# Designing a minibinder for a TRAM domain-containing protein

How does a small helical protein cover a surface where hydrocarbon and charge lie side by side? This site, on a TRAM domain-containing protein from Natrialba, mixes aliphatic side chains with arginines, carboxylates and exposed backbone. A binder has to exclude water from the nonpolar parts while giving partners to any polar groups it buries.

Target sequence: MTAIRDELAIAVGVGDRFCVEVAQCEGTLVATHPREGSPLDIAVVEGIDQLEGVPATPVEVEIEPRIVEDYVVGRLVAVDCSTPDLP

Starting binder: SKESKKKIAEVFRRPFGKVIELSDEEMEDLVDLLLDVYEENGRSKRAMRNALSVIVKALRLVARKRGLPEKKIKNAADDPEIVEYLYELANQ

The two are predicted to dock like this:
């Protein structure tokens, strides 16, 4: 039996990159996880110093092996993601 | 502590054991995950609620992979008595 933590990391896509639409929720940038099978949505809390507000268009994030509240952590890697990936 | 971890495991077996059977190794993995998330999120009652929410979501993932009814895994994080008891156990 694969450890439950390993299954969670695979399901959320740790190390993978996604184009996501972000919104502010209680002072935190969050995004619905684009992978239908992911049990956690994304909190975009790393690499965000370059932002001047809530992005209006999708951004590219990389999933980190860390959890904040009940979100998986995403690190902002690009502020311009012209086409979101769809499952 | 070892004694607190045993009590946390018993809390998990009651609401979830009717839907999904977990090995001792899987149960220990869940207890460790709960405590790791709790400690990383500030060790408050809110942190424990969030940690339990993660546990419920992980169990629903496992249930889905096994073809079990994930909707029968109730969100224990919405039960303040469970959250309070787990919080007390983690602070012994």
């Amino acid at each position: 039996m694969t450890a439950i933590r390993d299954e969670l990391a695979i399901a959320v896509g740790v190390g993978d990159r996604f184009c996501v639409e972000v919104a502010q929720c209680e002072g935190t940038l969050v995004a619905t996880h684009p992978r239908e099978g992911s049990p956690l949505d994304i909190a975009v809390v790393e690499g965000i110093d370059q932002l001047e507000g809530v992005p209006a268009t999708p951004v590219e994030v990389e999933i980190e092996p860390r959890i904040v509240e009940d979100y998986v952590v995403g690190r902002l890697v690009a502020v311009d993601c012209s086409t979101p990936d769809l499952p | 502590s070892k004694e607190s971890k045993k009590k946390i495991a018993e809390v998990f077996r009651r609401p979830f054991g009717k839907v999904i059977e977990l090995s001792d190794e899987e149960m220990e993995d869940l207890v460790d995950l709960l405590l790791d998330v709790y400690e990383e999120n500030g060790r408050s009652k809110r942190a424990m609620r969030n940690a339990l929410s993660v546990i419920v979501k992980a169990l629903r993932l496992v249930a889905r992979k096994r073809g079990l009814p994930e909707k029968k895994i109730k969100n224990a994080a919405d039960d303040p008595e469970i959250v309070e008891y787990l919080y007390e156990l983690a602070n012994q």

All structures and changes in binding here are computed predictions, and none has been checked by experiment.

The binder meets the target with helices 2 and 3. On helix 2, Glu26 and Leu30 lie against target Ile4, while Asp36 pairs with target Arg5. On helix 3, Ser53 and Lys57 engage target Asp70, and Leu61 covers a patch that includes target Leu8, Ala11 and Pro39. Each variant is compared with the parent sequence, the best design up to that point.

## 1. D29W and K65A

Following D29W and K65A, predicted affinity decreases relative to the parent sequence. Binder Asp29, on helix 2, hydrogen-bonds to the backbone of target Ile4 and Arg5. A carboxylate suits the start of a helix, where amide NH groups lack partners. Trp29 instead rests against target Thr2, and binder Leu33 and Asp36 lose their hold on target Arg5. Position 65, on helix 3, only grazes target Glu7 as either residue, so D29W is the likelier cause. Neither substitution is kept.

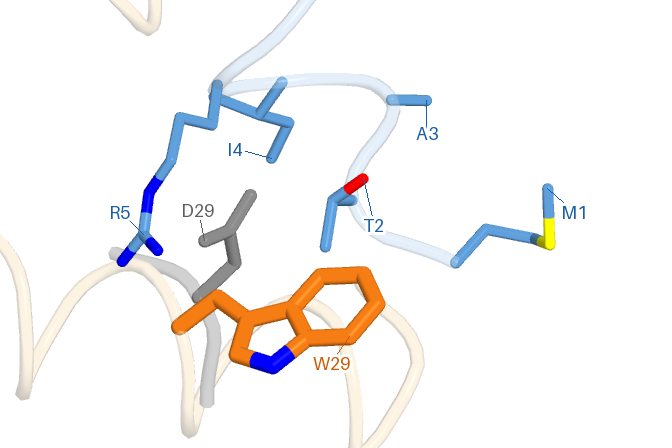
D29W beside target Thr2, Ile4 and Arg5, with the old side chain gray, the new one orange and target residues blue. In every panel, a dashed line is a polar contact in that particular model; some don't hold up in repeat predictions, and the text doesn't count them.

## 2. D29G and L33V

The binder receives D29G and L33V, and the computed outcome is a decline in binding. Both lie on helix 2. Val33 still touches target Arg5, but Gly29 gives up the backbone hydrogen bonds, and binder Val62 loses contact with target Ile4. Flexible glycine may also loosen the helix. The parent sequence stands.

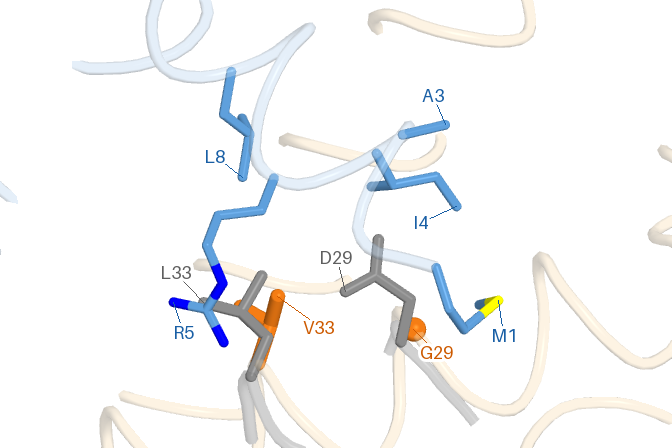
D29G and L33V with target Ile4, Arg5 and Leu8.

## 3. E25D and V62I

The E25D and V62I substitutions leave predicted affinity about where it was. Binder position 25, on helix 2, has no lasting target contact with either acid. On helix 3, Val62 lies against target Ile4, whereas the larger Ile62 meets target Glu7, apparently an even trade. The pair is not carried forward.

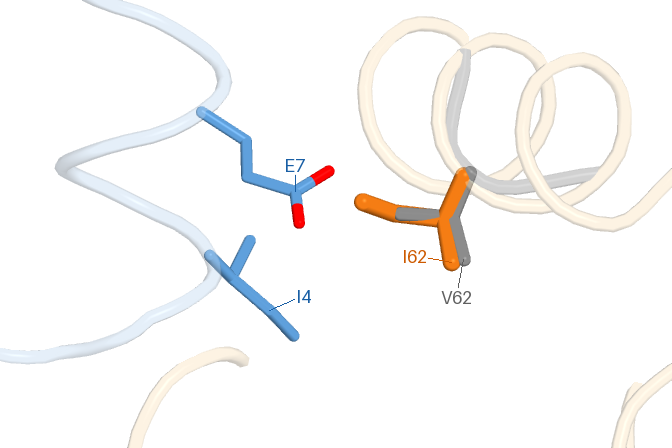
V62I with target Ile4 and Glu7.

## 4. K6R and E25D

For K6R with E25D, the prediction is no real difference. Both substitutions preserve charge. Binder position 6, on helix 1, stays out of the interface, and Asp25 merely brushes target Thr2. The parent sequence is retained.

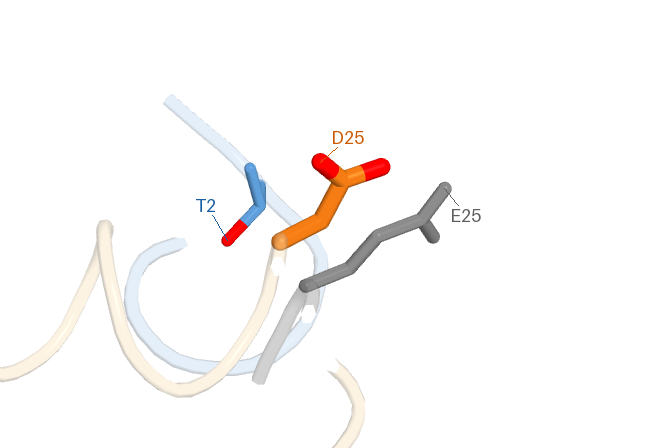
E25D with target Thr2.

## 5. F16Y and A58T

With F16Y and A58T, the binder is predicted to hold the target more tightly. On helix 3, Ala58 just reaches target Ile4, while the branched Thr58 lightly touches both Ile4 and Leu8, perhaps filling a little space beside them. Tyr16 adds a hydroxyl in a binder loop that makes no stable target contact before or after. The contributions cannot be separated, and both substitutions enter the parent sequence.

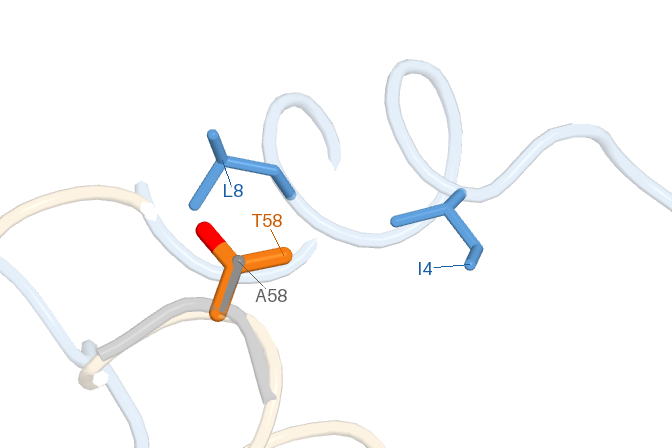
A58T with target Ile4 and Leu8.

## 6. E25D and Y85E

E25D with Y85E is expected to improve binding. Neither binder position 25 nor position 85, on helix 4, engages the target before or after, so contacts do not explain the gain. E25D has already appeared in neutral variants, which hints at the new charge of Glu85, but no variant isolates it. Both are carried forward.

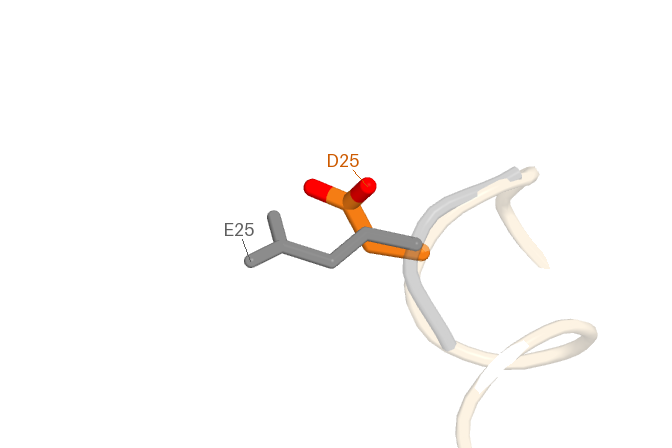
E25D, with no target residue close enough to draw.

## 7. E28D and M48A

After E28D and M48A, modelled affinity falls below that of the parent sequence. These binder positions, on helices 2 and 3 respectively, remain outside the interface. Trimming methionine to alanine may weaken the binder's own packing, and aspartate favors helices less than glutamate does. Both are discarded.

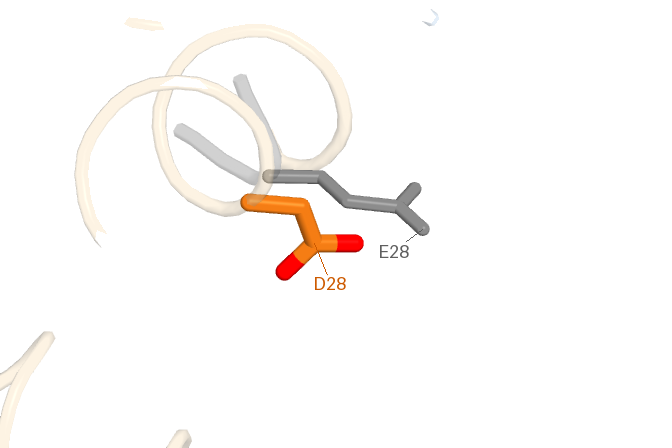
E28D, with no target residue near enough to show.

## 8. V62I and K65L

V62I and K65L are introduced, and the predicted result is essentially no change. On helix 3, Ile62 keeps valine's contact with target Ile4, and Leu65 settles against target Glu7, which lysine only skimmed. Binder Asp32 also gains a backbone hydrogen bond with target Arg5. Placing hydrocarbon beside a carboxylate may offer little reward. The parent sequence stays.

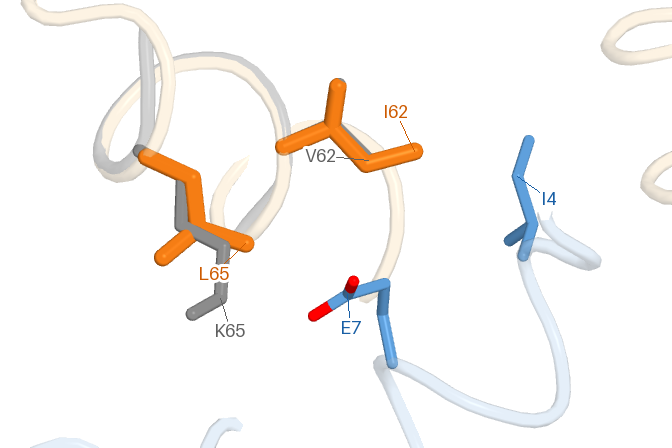
V62I and K65L with target Ile4 and Glu7.

## 9. V37Y and T58M

The V37Y and T58M substitutions severely compromise predicted affinity. On helix 2, Tyr37 retains valine's contact with target Ile67 and adds packing and a backbone hydrogen bond at target Glu69. Met58 presses on target Ile4 and Leu8, where threonine made only light contact.

Elsewhere, binder Asn41 and Arg64 lose their hydrogen bonds to the backbone of target Glu69 and Gly37, respectively. The added bulk plausibly shifts the helices out of position. Neither substitution is kept.

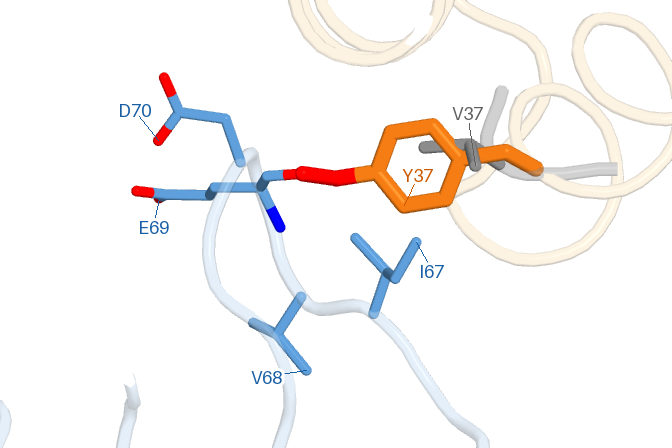
V37Y with target Ile67, Val68, Glu69 and Asp70.

## 10. D29K and T58P

For D29K with T58P, the computed verdict is far worse binding. No reliable bound arrangement emerges, so the new contacts are unknown. Lysine puts positive charge where binder Asp29 met the start of the target helix, and proline probably disrupts binder helix 3. Either could be responsible, and both are dropped.

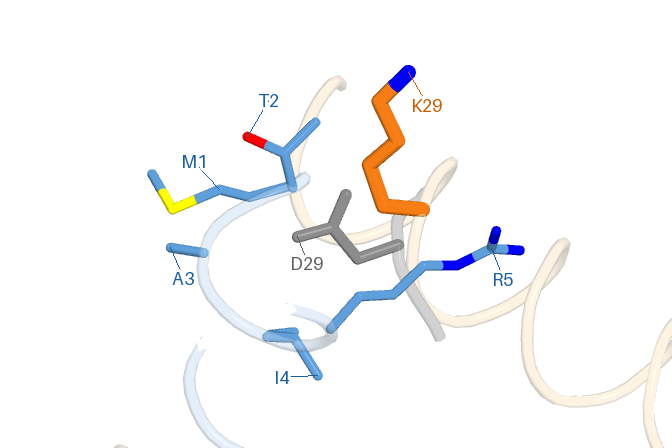
D29K with target Thr2, Ile4 and Arg5.

## 11. N50R and K57L

With N50R and K57L, the modelled binder appears to bind much less tightly. Both sit on helix 3. Asn50 rests against target Glu69, and Arg50 adds salt bridges to target Glu69 and Asp70. Leu57 keeps lysine's contact with target Leu40 but cannot pair with Asp70, and binder Ser53 loses its hydrogen bond to that same carboxylate. The new ion pairs seem a poor replacement for the original arrangement. The parent sequence stands.

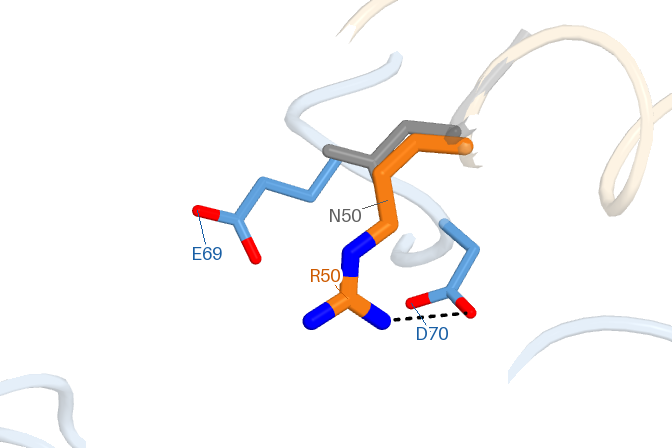
N50R with target Glu69 and Asp70.

## 12. I55A and K71H

I55A with K71H is expected to weaken binding. Binder position 55 is on helix 3 and position 71 is in a loop, and neither makes persistent target contact in either form. Binder Asp29 and Leu33 actually gain interactions with target Arg5 and Leu8, so the contacts do not account for the decline. Losing the bulk of Ile55 may leave helix 3 less well supported. The variant is set aside.

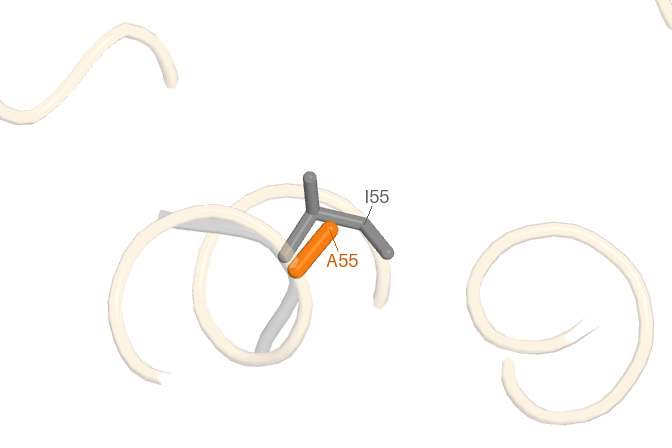
I55A, with no target residue close enough to draw.

## 13. D29L and V54L

Following D29L and V54L, predicted affinity drops sharply. In the parent sequence, Asp29 hydrogen-bonds to target Thr2 and the backbone of Ile4. Leucine has a similar shape but no polar side-chain atoms, and it only skims this segment. On helix 3, Leu54 keeps valine's contacts with target Ile67 and Asp70 and also reaches Leu40. Lost hydrogen bonding is a likely cause, although crowding by Leu54 could contribute. Neither is retained.

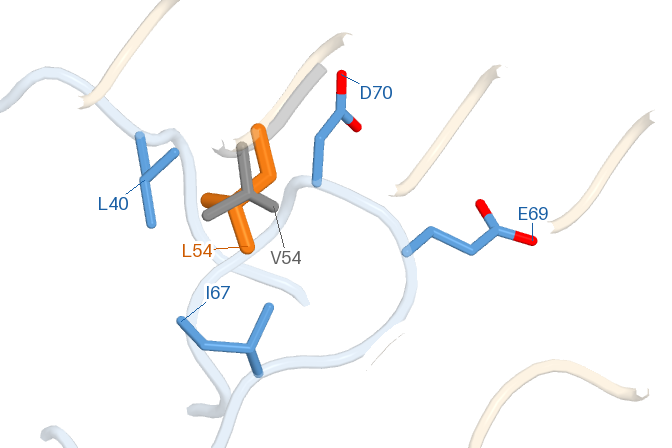
V54L with target Leu40, Ile67 and Asp70.

## 14. E26M and E40R

The binder takes on E26M and E40R, and computed binding is about unchanged. On helix 2, Met26 lies against target Ile4 as glutamate did, though binder Leu30 loses its contact there. Binder Glu40 only grazes target Arg66 and Ile67 in this parent, and Arg40 only grazes Arg66, which may explain why charge reversal is tolerated. The parent sequence is kept.

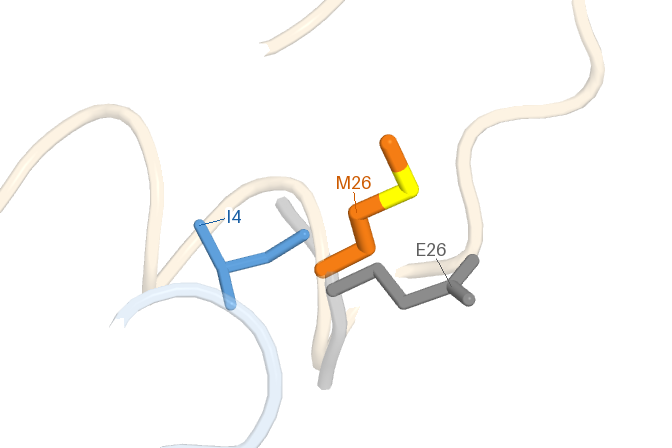
E26M with target Ile4.

## 15. L33A and N50K

The L33A and N50K substitutions greatly reduce predicted affinity. Ala33 sits against target Arg5, where leucine lightly touched Arg5 and Leu8, and binder Leu30 loses contact with target Ile4. Lys50 stays against target Glu69 and forms a salt bridge with target Asp70, while binder Ser53 again loses its hydrogen bond there. As in variant 11, a long cation may displace a better placed partner, though each case includes a second substitution. Both are rejected.

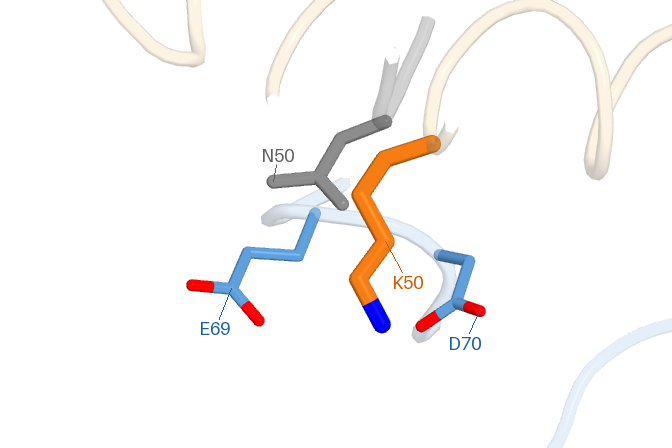
N50K with target Glu69 and Asp70.

## 16. D29E and L33F

For D29E with L33F, the prediction is no appreciable difference. Glu29 preserves the carboxylate, hydrogen-bonding to target Thr2 and the backbone of Ile4 and Arg5. Phe33 makes fuller contact than leucine, spanning target Arg5, Leu8 and Ile67. The helix 2 interface appears to accommodate both larger side chains without net benefit, so the parent sequence remains.

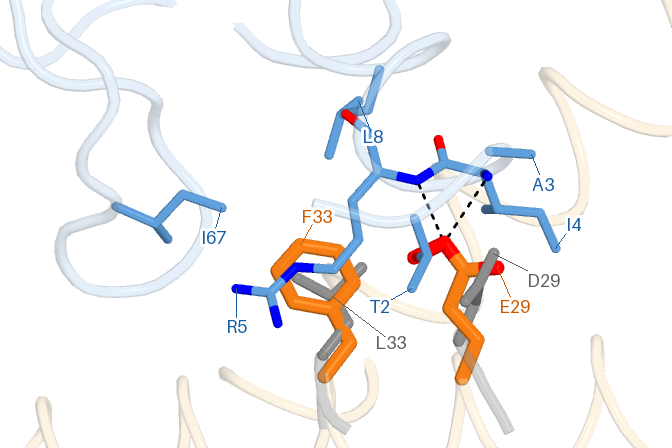
D29E and L33F with target Thr2, Ile4, Arg5, Leu8 and Ile67.

## What this target wants from a binder

The best design is variant 6, which carries F16Y, E25D, A58T and Y85E. It is predicted to bind better than the starting design, with a confidently modelled interface.

Final sequence: SKESKKKIAEVFRRPYGKVIELSDDEMEDLVDLLLDVYEENGRSKRAMRNALSVIVKTLRLVARKRGLPEKKIKNAADDPEIVEELYELANQ

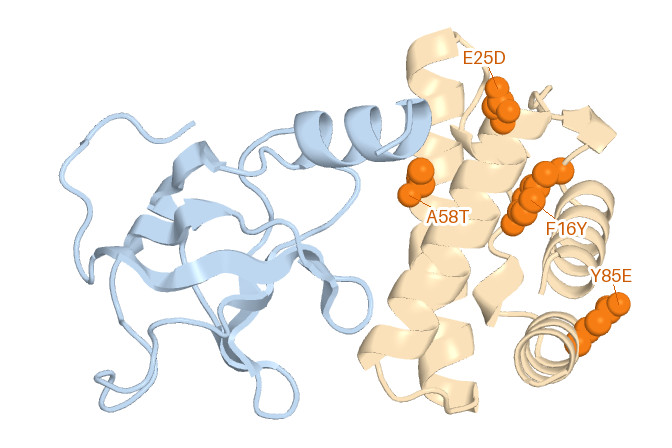
The final complex, with the target pale blue, the binder pale orange and side chains that differ from the start as orange spheres.

The predictions favor a carboxylate at binder position 29, facing the start of the target helix. Every variant lacking it fares worse, although each has an accompanying substitution. The favored design covers target Ile4 with Leu30 and Val62, target Ile67 with compact Val37 and Val54, and target Leu8, Ala11 and Pro39 with Leu61, while keeping position 58 small.

Around this nonpolar center, binder Asp36 pairs with target Arg5, binder Asn41 and Arg64 hydrogen-bond to target backbone, and binder Ser53 and Lys57 hold target Asp70, with neutral Asn50 nearby.

The predictions argue against a cation at binder position 50, added bulk at 37 and 58 together, proline in helix 3, and trimming Met48 or Ile55 to alanine. They favor preserving the existing polar interactions over adding contacts at their expense.